# Nanobody design against a Vibrionaceae PRD domain-containing protein

Target, a PRD domain-containing protein from Vibrionaceae: MISQVAHDGTVKAVDLLVSEWQLDTSTEQLQMAMTHLARATDRILSDQPITQGLDEDILAEIISDDDFPVIQATNRQILGGFGIEQAPDAENTFFLSNLFSLYCAK

Starting nanobody (numbered sequentially along the chain): EVQLVESGGGLVQTGGSLRLSCTASGSISILYVMGWYRQVPGTQYELVAGIIDETTKLYEDSVKGRFTISRDNAKNTLYLQMNSLKPEDTGMYYCAGAPRGRSSKSWGQGTQVTVSS

The two are predicted to dock like this:
């Protein structure tokens, strides 16, 4: 069960990703990423964020990718739809990995 | 803790190919990220290729277009196909992985790759 804020922000995120990245809404990858987004943002808004993030070596490769500026900008725009200006570090690493994976699969 | 075992290393000439395999003692499906690392004696480990979940692949610039990482959860195996090998690819290659929510990795014992000129 997720909050109304998490639901509404997730709908906005799906709309953005469909319009800008032309993602197929029927794919399991997009559905799982949006489920994670909804649950993770609920944790953040309930002040219960996870504390262990993505593997640091994998994260470093994501950050160094030429497409990372697009990923980071999209992440900030999506989180803004939940009223989240700065996500806790550990949660943010999984937002970035999910968006990176979606971008690569588009 | 999952135990990882590498195989497939060996001696090969410049321009040759090798395929590394990494088999897990438990199911690799619990590992959210996996990767191949290499170390030349006296240097730090470096990530050569990574995979997120089953689909998203990442490569160090020096191996792009030559190496391919892949993962087959049904065979409980991670692979690294290495083509167009160069002497600078010589090193000990390690398989590693971590589940979601853990940053510390499980590591294999390594397999030696030696590329002669």
């Amino acid at each position: 069960m997720i909050s109304q804020v998490a639901h509404d922000g997730t709908v906005k995120a799906v709309d953005l990703l469909v319009s800008e990245w032309q993602l197929d809404t029927s794919t399991e990858q997009l559905q799982m990423a949006m489920t994670h987004l909804a649950r993770a943002t609920d944790r953040i808004l309930s002040d219960q964020p996870i504390t262990q993030g993505l593997d640091e070596d994998i994260l470093a490769e994501i950050i160094s990718d030429d497409d990372f500026p697009v990923i980071q900008a999209t992440n900030r725009q999506i989180l803004g739809g939940f009223g989240i200006e700065q996500a806790p570090d550990a949660e943010n690493t999984f937002f970035l990995s999910n968006l990176f994976s979606l971008y690569c699969a588009k | 803790e999952v135990q990882l075992v590498e195989s497939g290393g060996g001696l090969v000439q410049t321009g040759g190919s090798l395929r590394l395999s990494c088999t897990a003692s438990g199911s690799i499906s619990i590992l959210y990220v996996m990767g191949w690392y290499r170390q030349v004696p006296g240097t730090q480990y470096e990530l050569v290729a990574g995979i997120i979940d089953e689909t998203t692949k990442l490569y160090e610039d020096s191996v792009k277009g030559r190496f391919t990482i892949s993962r087959d959860n049904a065979k409980n195996t991670l692979y690294l196909q290495m083509n167009s090998l160069k002497p600078e690819d010589t090193g000990m290659y390690y398989c590693a992985g971590a589940p979601r929510g853990r940053s510390s990795k499980s590591w294999g014992q390594g397999t030696q790759v030696t590329v002669s000129s």

All structures and effects described here are computed, not measured by experiment.

Mutant 1. Arg102Asp is expected to weaken the complex with the target. Both side chains at this CDR3 position only graze the target, near Gln52 and Gly53. Binder Tyr32 and Arg100 each gain a contact, but binder Lys105 loses its salt bridge to target Asp57, which may account for the drop. The starting design remains the baseline.

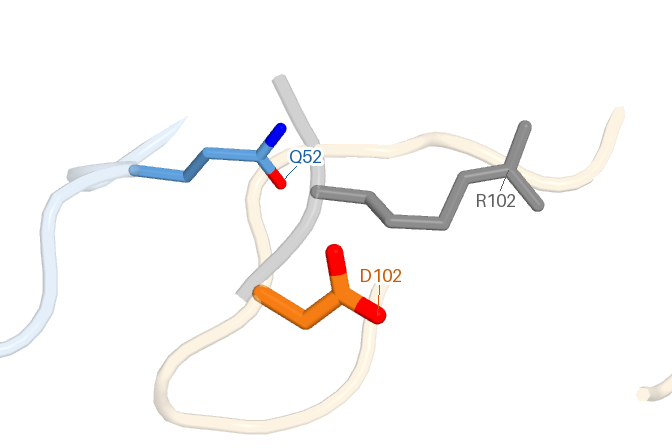
Arg102Asp near target Gln52, with the old side chain in gray, the new one in orange and the target in blue. Here and below, any dashes link polar atoms that lie close in one sampled model; only those that persist from model to model count as bonds in the text.

Mutant 2. Relative to the baseline, Thr55Gly makes the nanobody a poorer predicted binder. The CDR2 threonine brushes target Gln29, while glycine has no lasting contact. So small a loss explains little, though glycine may also loosen the loop. Thr55 stays.

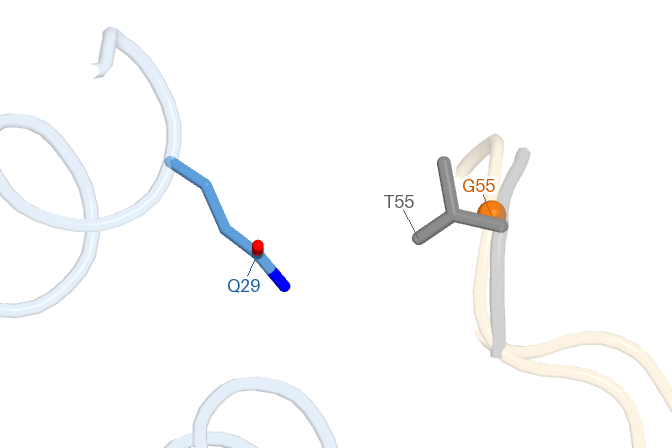
Thr55Gly beside target Gln29.

Mutant 3. Here Ile51Val + Thr56Asp + Lys105Arg sharply lowers predicted binding, and the complex cannot be modelled reliably. In the baseline, binder Ile51 makes no stable contact, Thr56 lies against target Phe100, Ser101 and Cys104, and Lys105 pairs with target Asp55 and Asp57. A carboxylate may suit the largely nonpolar patch at position 56 badly, but the three effects cannot be separated. None is kept.

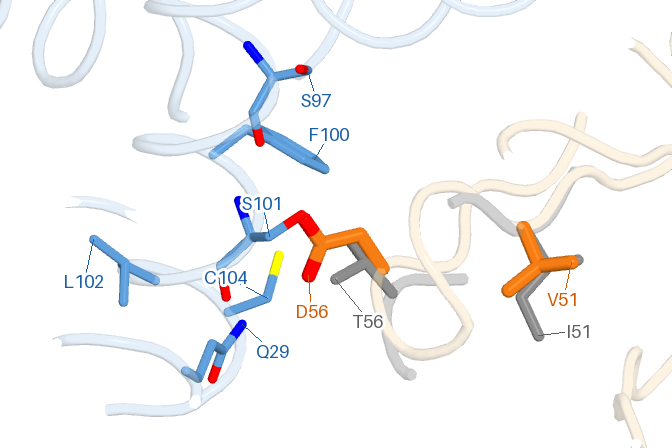
Thr56Asp and Ile51Val laid onto the baseline pose, near target Phe100, Ser101 and Cys104.

Mutant 4. Leu58Met is expected to strengthen the complex. At this CDR2 position, methionine keeps leucine's packing against target Ile58, Glu61 and Phe100 but gives up Ile62. Binder Tyr32 now rests on target Ser97 and binder Arg100 hydrogen-bonds to target Asn98, although mutant 1 gains the same contacts without benefit. The flexible, unbranched side chain may simply fit this hydrophobic surface better. This mutant becomes the baseline.

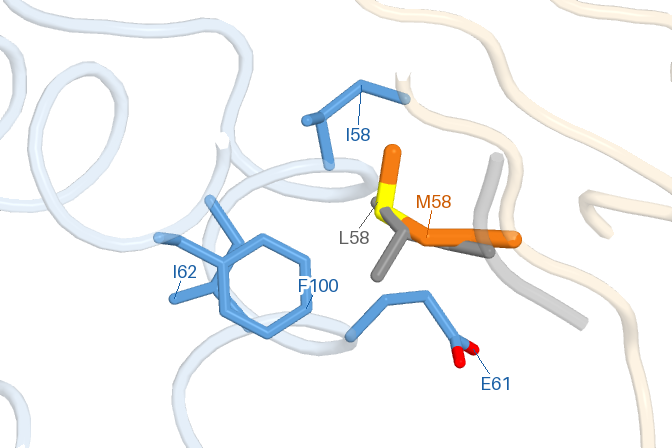
Leu58Met among target Ile58, Glu61, Ile62 and Phe100.

Mutant 5. Compared with the new baseline, Met34Phe gives a much poorer predicted binder. Either residue at this CDR1 position makes only marginal contact with target Ile58. Position 34 usually points into the nanobody core, so a rigid ring could displace its neighbours. Consistent with that, binder Arg100 leaves target Phe94, binder Ser103 loses a backbone hydrogen bond to target Gln52, and framework Tyr37 switches from target Asp57 to Asp55. Met34 is retained.

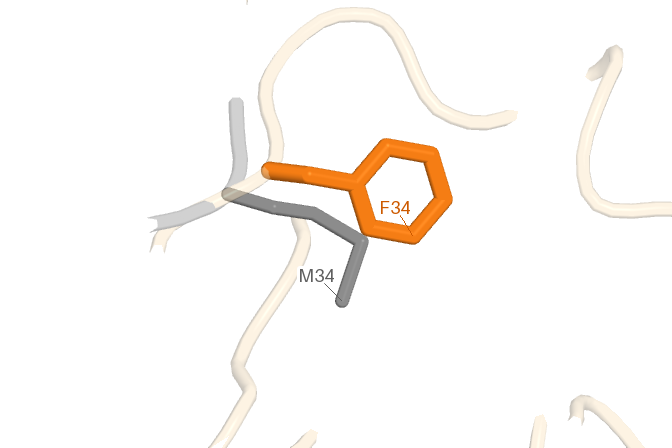
Met34Phe, with no target residue close enough to be drawn.

Mutant 6. Here Leu31Phe + Thr55Ser + Thr56Pro greatly lowers predicted binding. Binder position 31 stays clear of the target, and Ser55 only skims target Ser101 and Ala105. Pro56 keeps the packing on target Phe100, Ser101 and Cys104 but cannot donate threonine's hydrogen bond to Ser101. Binder Tyr32 also trades packing on target Leu54 and Phe94 for hydrogen bonds to the backbone of Ser97 and Asn98. No single change can be blamed, and the baseline stands.

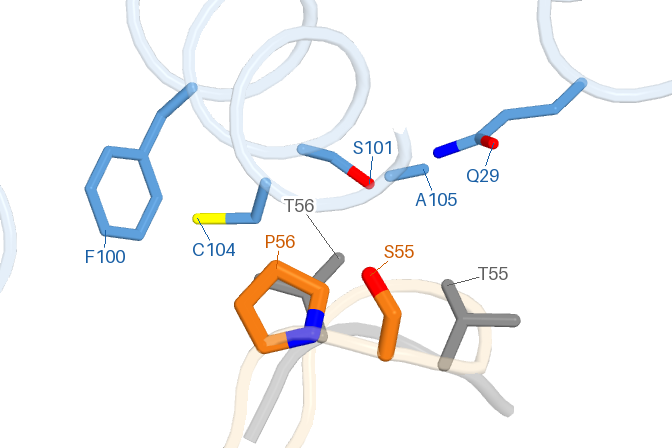
Thr56Pro and Thr55Ser near target Phe100, Ser101, Cys104 and Ala105.

Mutant 7. Tyr32Ile + Thr55Val + Met58Ser is expected to weaken the complex severely, and no dependable binding mode emerges. In the baseline, CDR1 Tyr32 lies against target Leu54, Phe94 and Ser97 and hydrogen-bonds to Ser97 and Asn98. Isoleucine has neither its ring nor its hydroxyl, and serine offers little of the nonpolar surface that Met58 presents to target Ile58 and Phe100. Either loss could matter, and all three changes are dropped.

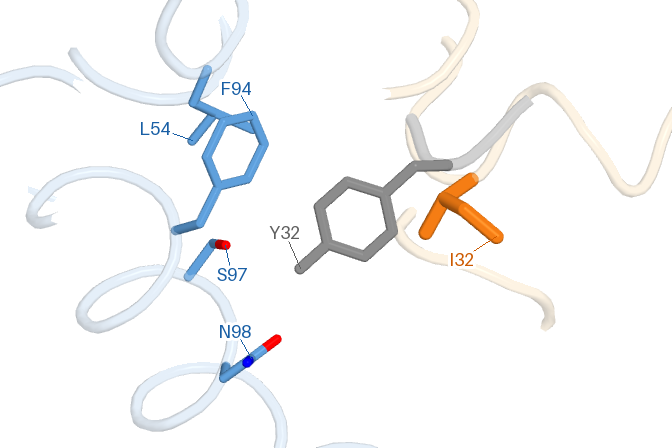
Tyr32Ile laid onto the baseline pose, with target Leu54, Phe94, Ser97 and Asn98.

Mutant 8. Relative to the baseline, Ile52Leu makes the nanobody a far poorer predicted binder, with no trustworthy placement on the target. CDR2 Ile52 sits against target Ile58. Leucine matches it in size and hydrophobicity but branches one carbon further out, which suggests that exact shape matters here. Ile52 stays.

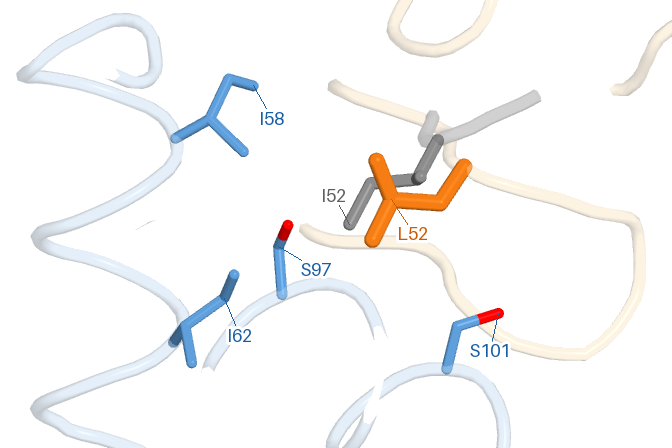
Ile52Leu with target Ile58, Ile62, Ser97 and Ser101.

Mutant 9. Here Arg100Asn steeply lowers predicted binding and leaves the pose uncertain. CDR3 Arg100 lies along target His36 and Phe94 while hydrogen-bonding to Asn98. Asparagine can also form hydrogen bonds, but it is uncharged and probably too short to span these residues. The change is discarded.

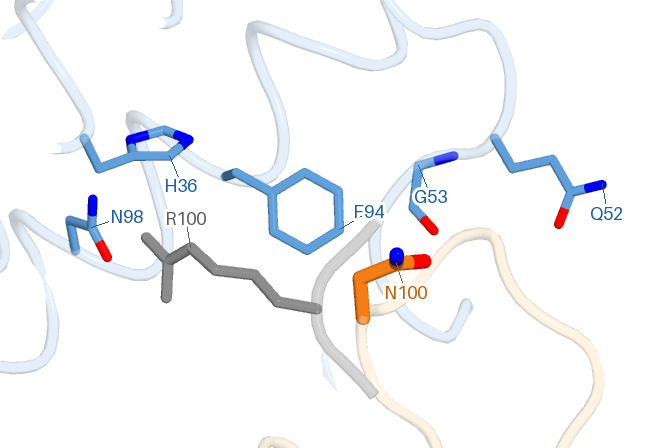
Arg100Asn laid onto the baseline pose, with target His36, Phe94 and Asn98.

Mutant 10. Tyr32Leu + Val33Ala + Ile51Val is expected to weaken the complex greatly. The nanobody shifts on the target, and none of the three new residues holds a contact. Gone are the interactions of binder Tyr32 and the packing of Val33 on target Ile58, along with the hydrogen bonds from binder Tyr37 to target Asp57 and binder Thr56 to target Ser101. Shrinking three side chains together plausibly removes surface that holds the pose. The baseline is unchanged.

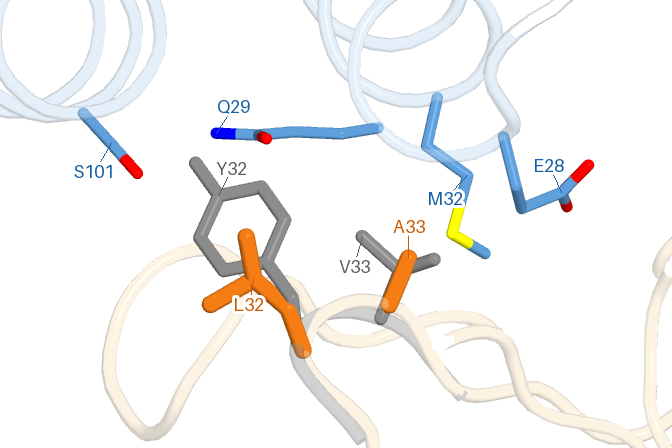
Tyr32Leu and Val33Ala, with the old binder laid onto the new pose, near target Glu28, Gln29, Met32 and Ser101.

Mutant 11. Against the baseline, Thr56Lys makes the nanobody a better predicted binder. Lysine gives up the hydrogen bond to target Ser101, but it keeps the packing on Phe100, Ser101 and Cys104 and reaches Asp65 to form a salt bridge. A hydrocarbon stem with a positive tip seems well matched to a nonpolar patch bordered by an acid. Binder Tyr32 leaves target Leu54 and Phe94, and Tyr37 moves to target Asp55, as in mutant 6, so those shifts alone do not appear to decide the outcome. Lys56 joins Met58 in the baseline.

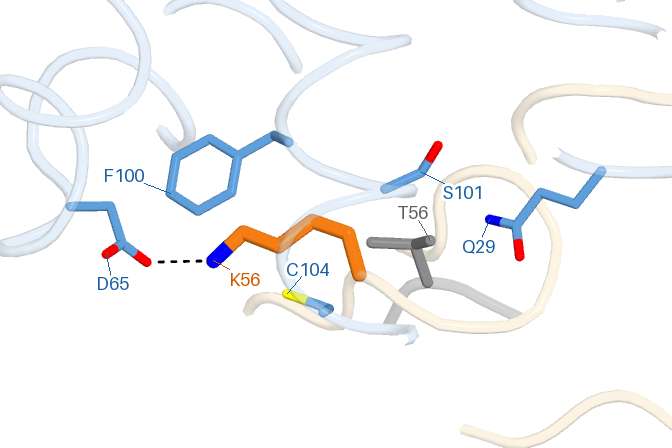
Thr56Lys with target Asp65, Phe100, Ser101 and Cys104.

Mutant 12. Here Arg100Thr drastically lowers predicted binding, and no credible pose is found. In this baseline the arginine rests on target Met32 and His36 and still hydrogen-bonds to Asn98. Threonine, like asparagine, is short and neutral, which reinforces the inference that the position needs length, positive charge or both. Arg100 stays.

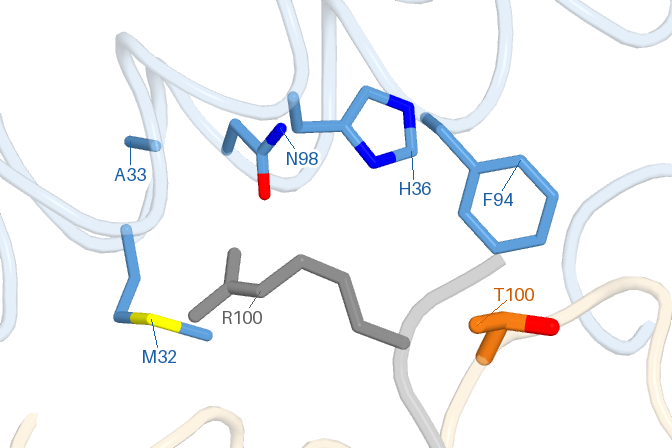
Arg100Thr laid onto the baseline pose, near target Met32, His36 and Asn98.

Mutant 13. Asp53Gly + Glu54Asp + Arg102Asp is expected to strengthen the complex. Binder position 53 stops packing on target Gln29, and the three new residues make only glancing contacts. The gains are nearby: binder Thr55 and the backbone of Ile52 hydrogen-bond to target Ser101, and binder Val33 meets target Leu54, while binder Tyr32 loses its hold on target Ser97. Glycine may let CDR2 settle closer to the helix carrying Ser101. No one change can be credited, and Arg102Asp alone is unfavorable in the starting design. All three enter the baseline.

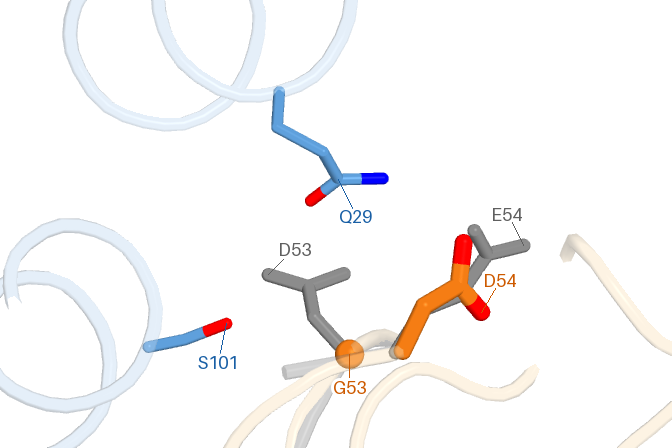
Asp53Gly and Glu54Asp near target Gln29 and Ser101.

Mutant 14. Relative to this baseline, Gly53Ser yields a much poorer predicted binder. The serine makes only faint contact with target Gln29 and Ser101. Binder Tyr32 gains a hydrogen bond to target Asn98, but the backbone of binder Ile52 loses its bond to target Ser101. Even a small side chain may obstruct the loop's close approach or disfavor a turn that glycine allows. Gly53 is kept.

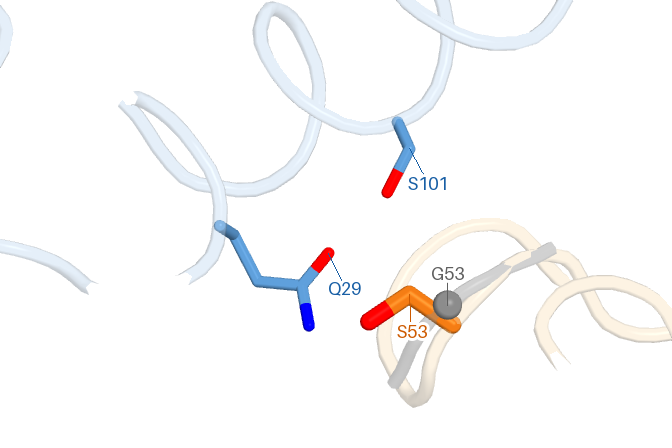
Gly53Ser near target Gln29 and Ser101.

Mutant 15. Here Tyr32Lys + Val33Phe + Lys56Pro strongly lowers predicted binding, leaving no reliable model of the complex. Binder Tyr32 is only loosely engaged in this baseline, whereas Val33 nestles against target Leu54 and Ile58, where a ring may not fit. Proline at 56 cannot form the salt bridge to target Asp65. The share of each change is unknown, and none is carried forward.

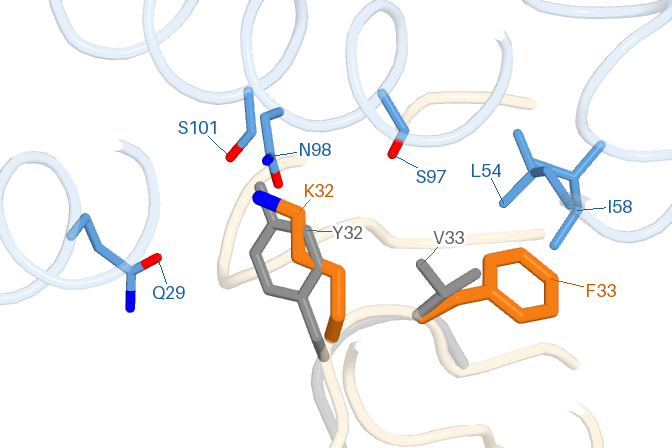
Val33Phe and Tyr32Lys laid onto the baseline pose, with target Leu54, Ile58, Ser97 and Asn98.

Mutant 16. Ser103Asp is expected to weaken the complex. CDR3 Ser103 both packs against and hydrogen-bonds to target Gln52, while aspartate keeps only the packing. Replacing a hydroxyl with a carboxylate probably costs that bond, and extra packing of binder Lys105 on target Asp55 does not make up for it. Ser103 stays.

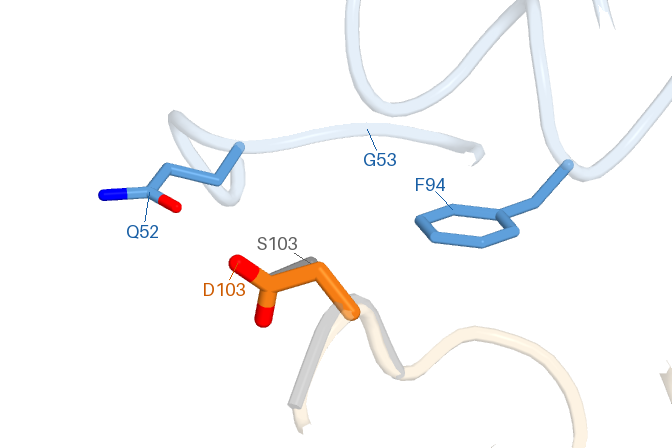
Ser103Asp with target Gln52, Gly53 and Phe94.

Mutant 17. Compared with the baseline, Val33Phe + Tyr59Leu + Lys105Arg makes the nanobody a far poorer predicted binder, without a well-defined pose. In the baseline, binder Tyr59 just grazes target Glu61, and Lys105 pairs with target Asp55. Arginine preserves that charge with a different shape, while Phe33 may again crowd target Leu54 and Ile58. Neither is tested alone, so the cause stays open. The baseline stands.

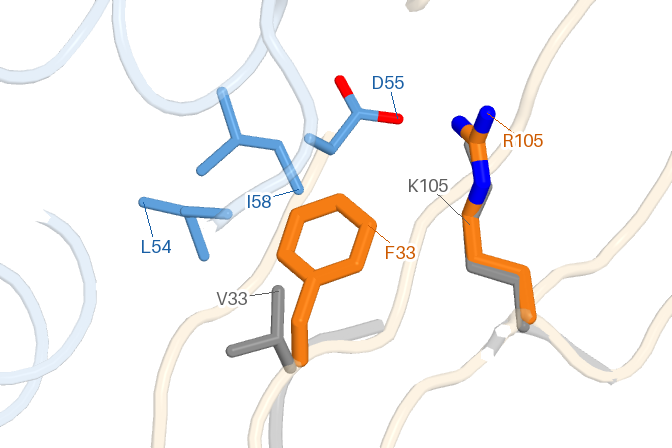
Val33Phe and Lys105Arg laid onto the baseline pose, with target Leu54, Asp55 and Ile58.

The best design overall is mutant 13, which carries Asp53Gly + Glu54Asp + Thr56Lys + Leu58Met + Arg102Asp. It is predicted to bind far better than the starting nanobody, and its interface is modelled with confidence.

Final sequence: EVQLVESGGGLVQTGGSLRLSCTASGSISILYVMGWYRQVPGTQYELVAGIIGDTKKMYEDSVKGRFTISRDNAKNTLYLQMNSLKPEDTGMYYCAGAPRGDSSKSWGQGTQVTVSS

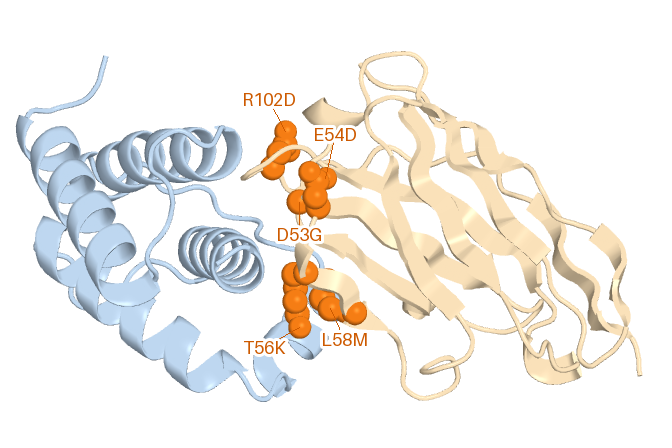
The final complex, with the target in pale blue, the binder in pale orange and the side chains that differ from the start as orange spheres.

The predictions favor a binder that covers the target's hydrophobic surface around Leu54, Ile58 and Ile62 with closely fitting nonpolar side chains: Val33, framework Leu47, Ile52 and Met58. They also favor a CDR2 lying close to target Ser101, with glycine at 53 and hydrogen bonds from Thr55 and the Ile52 backbone. Binder position 56 does best with lysine, which crosses target Phe100 and Cys104 to reach Asp65.

In CDR3, the favored residues are a long arginine at 100, spanning target Met32, Ala33 and His36 and bonding to Gln29 and Asn98, and a serine at 103 for target Gln52. Binder Lys105 and framework Tyr37 supply a salt bridge and a hydrogen bond to target Asp55.

Single changes argue against phenylalanine at binder position 34, leucine at 52, serine at 53, glycine at 55, short neutral residues at 100 and aspartate at 103. Replacing Tyr32, Val33 or Lys105, or putting proline or aspartate at 56, also goes with much weaker predicted binding, but the evidence comes only from combined changes.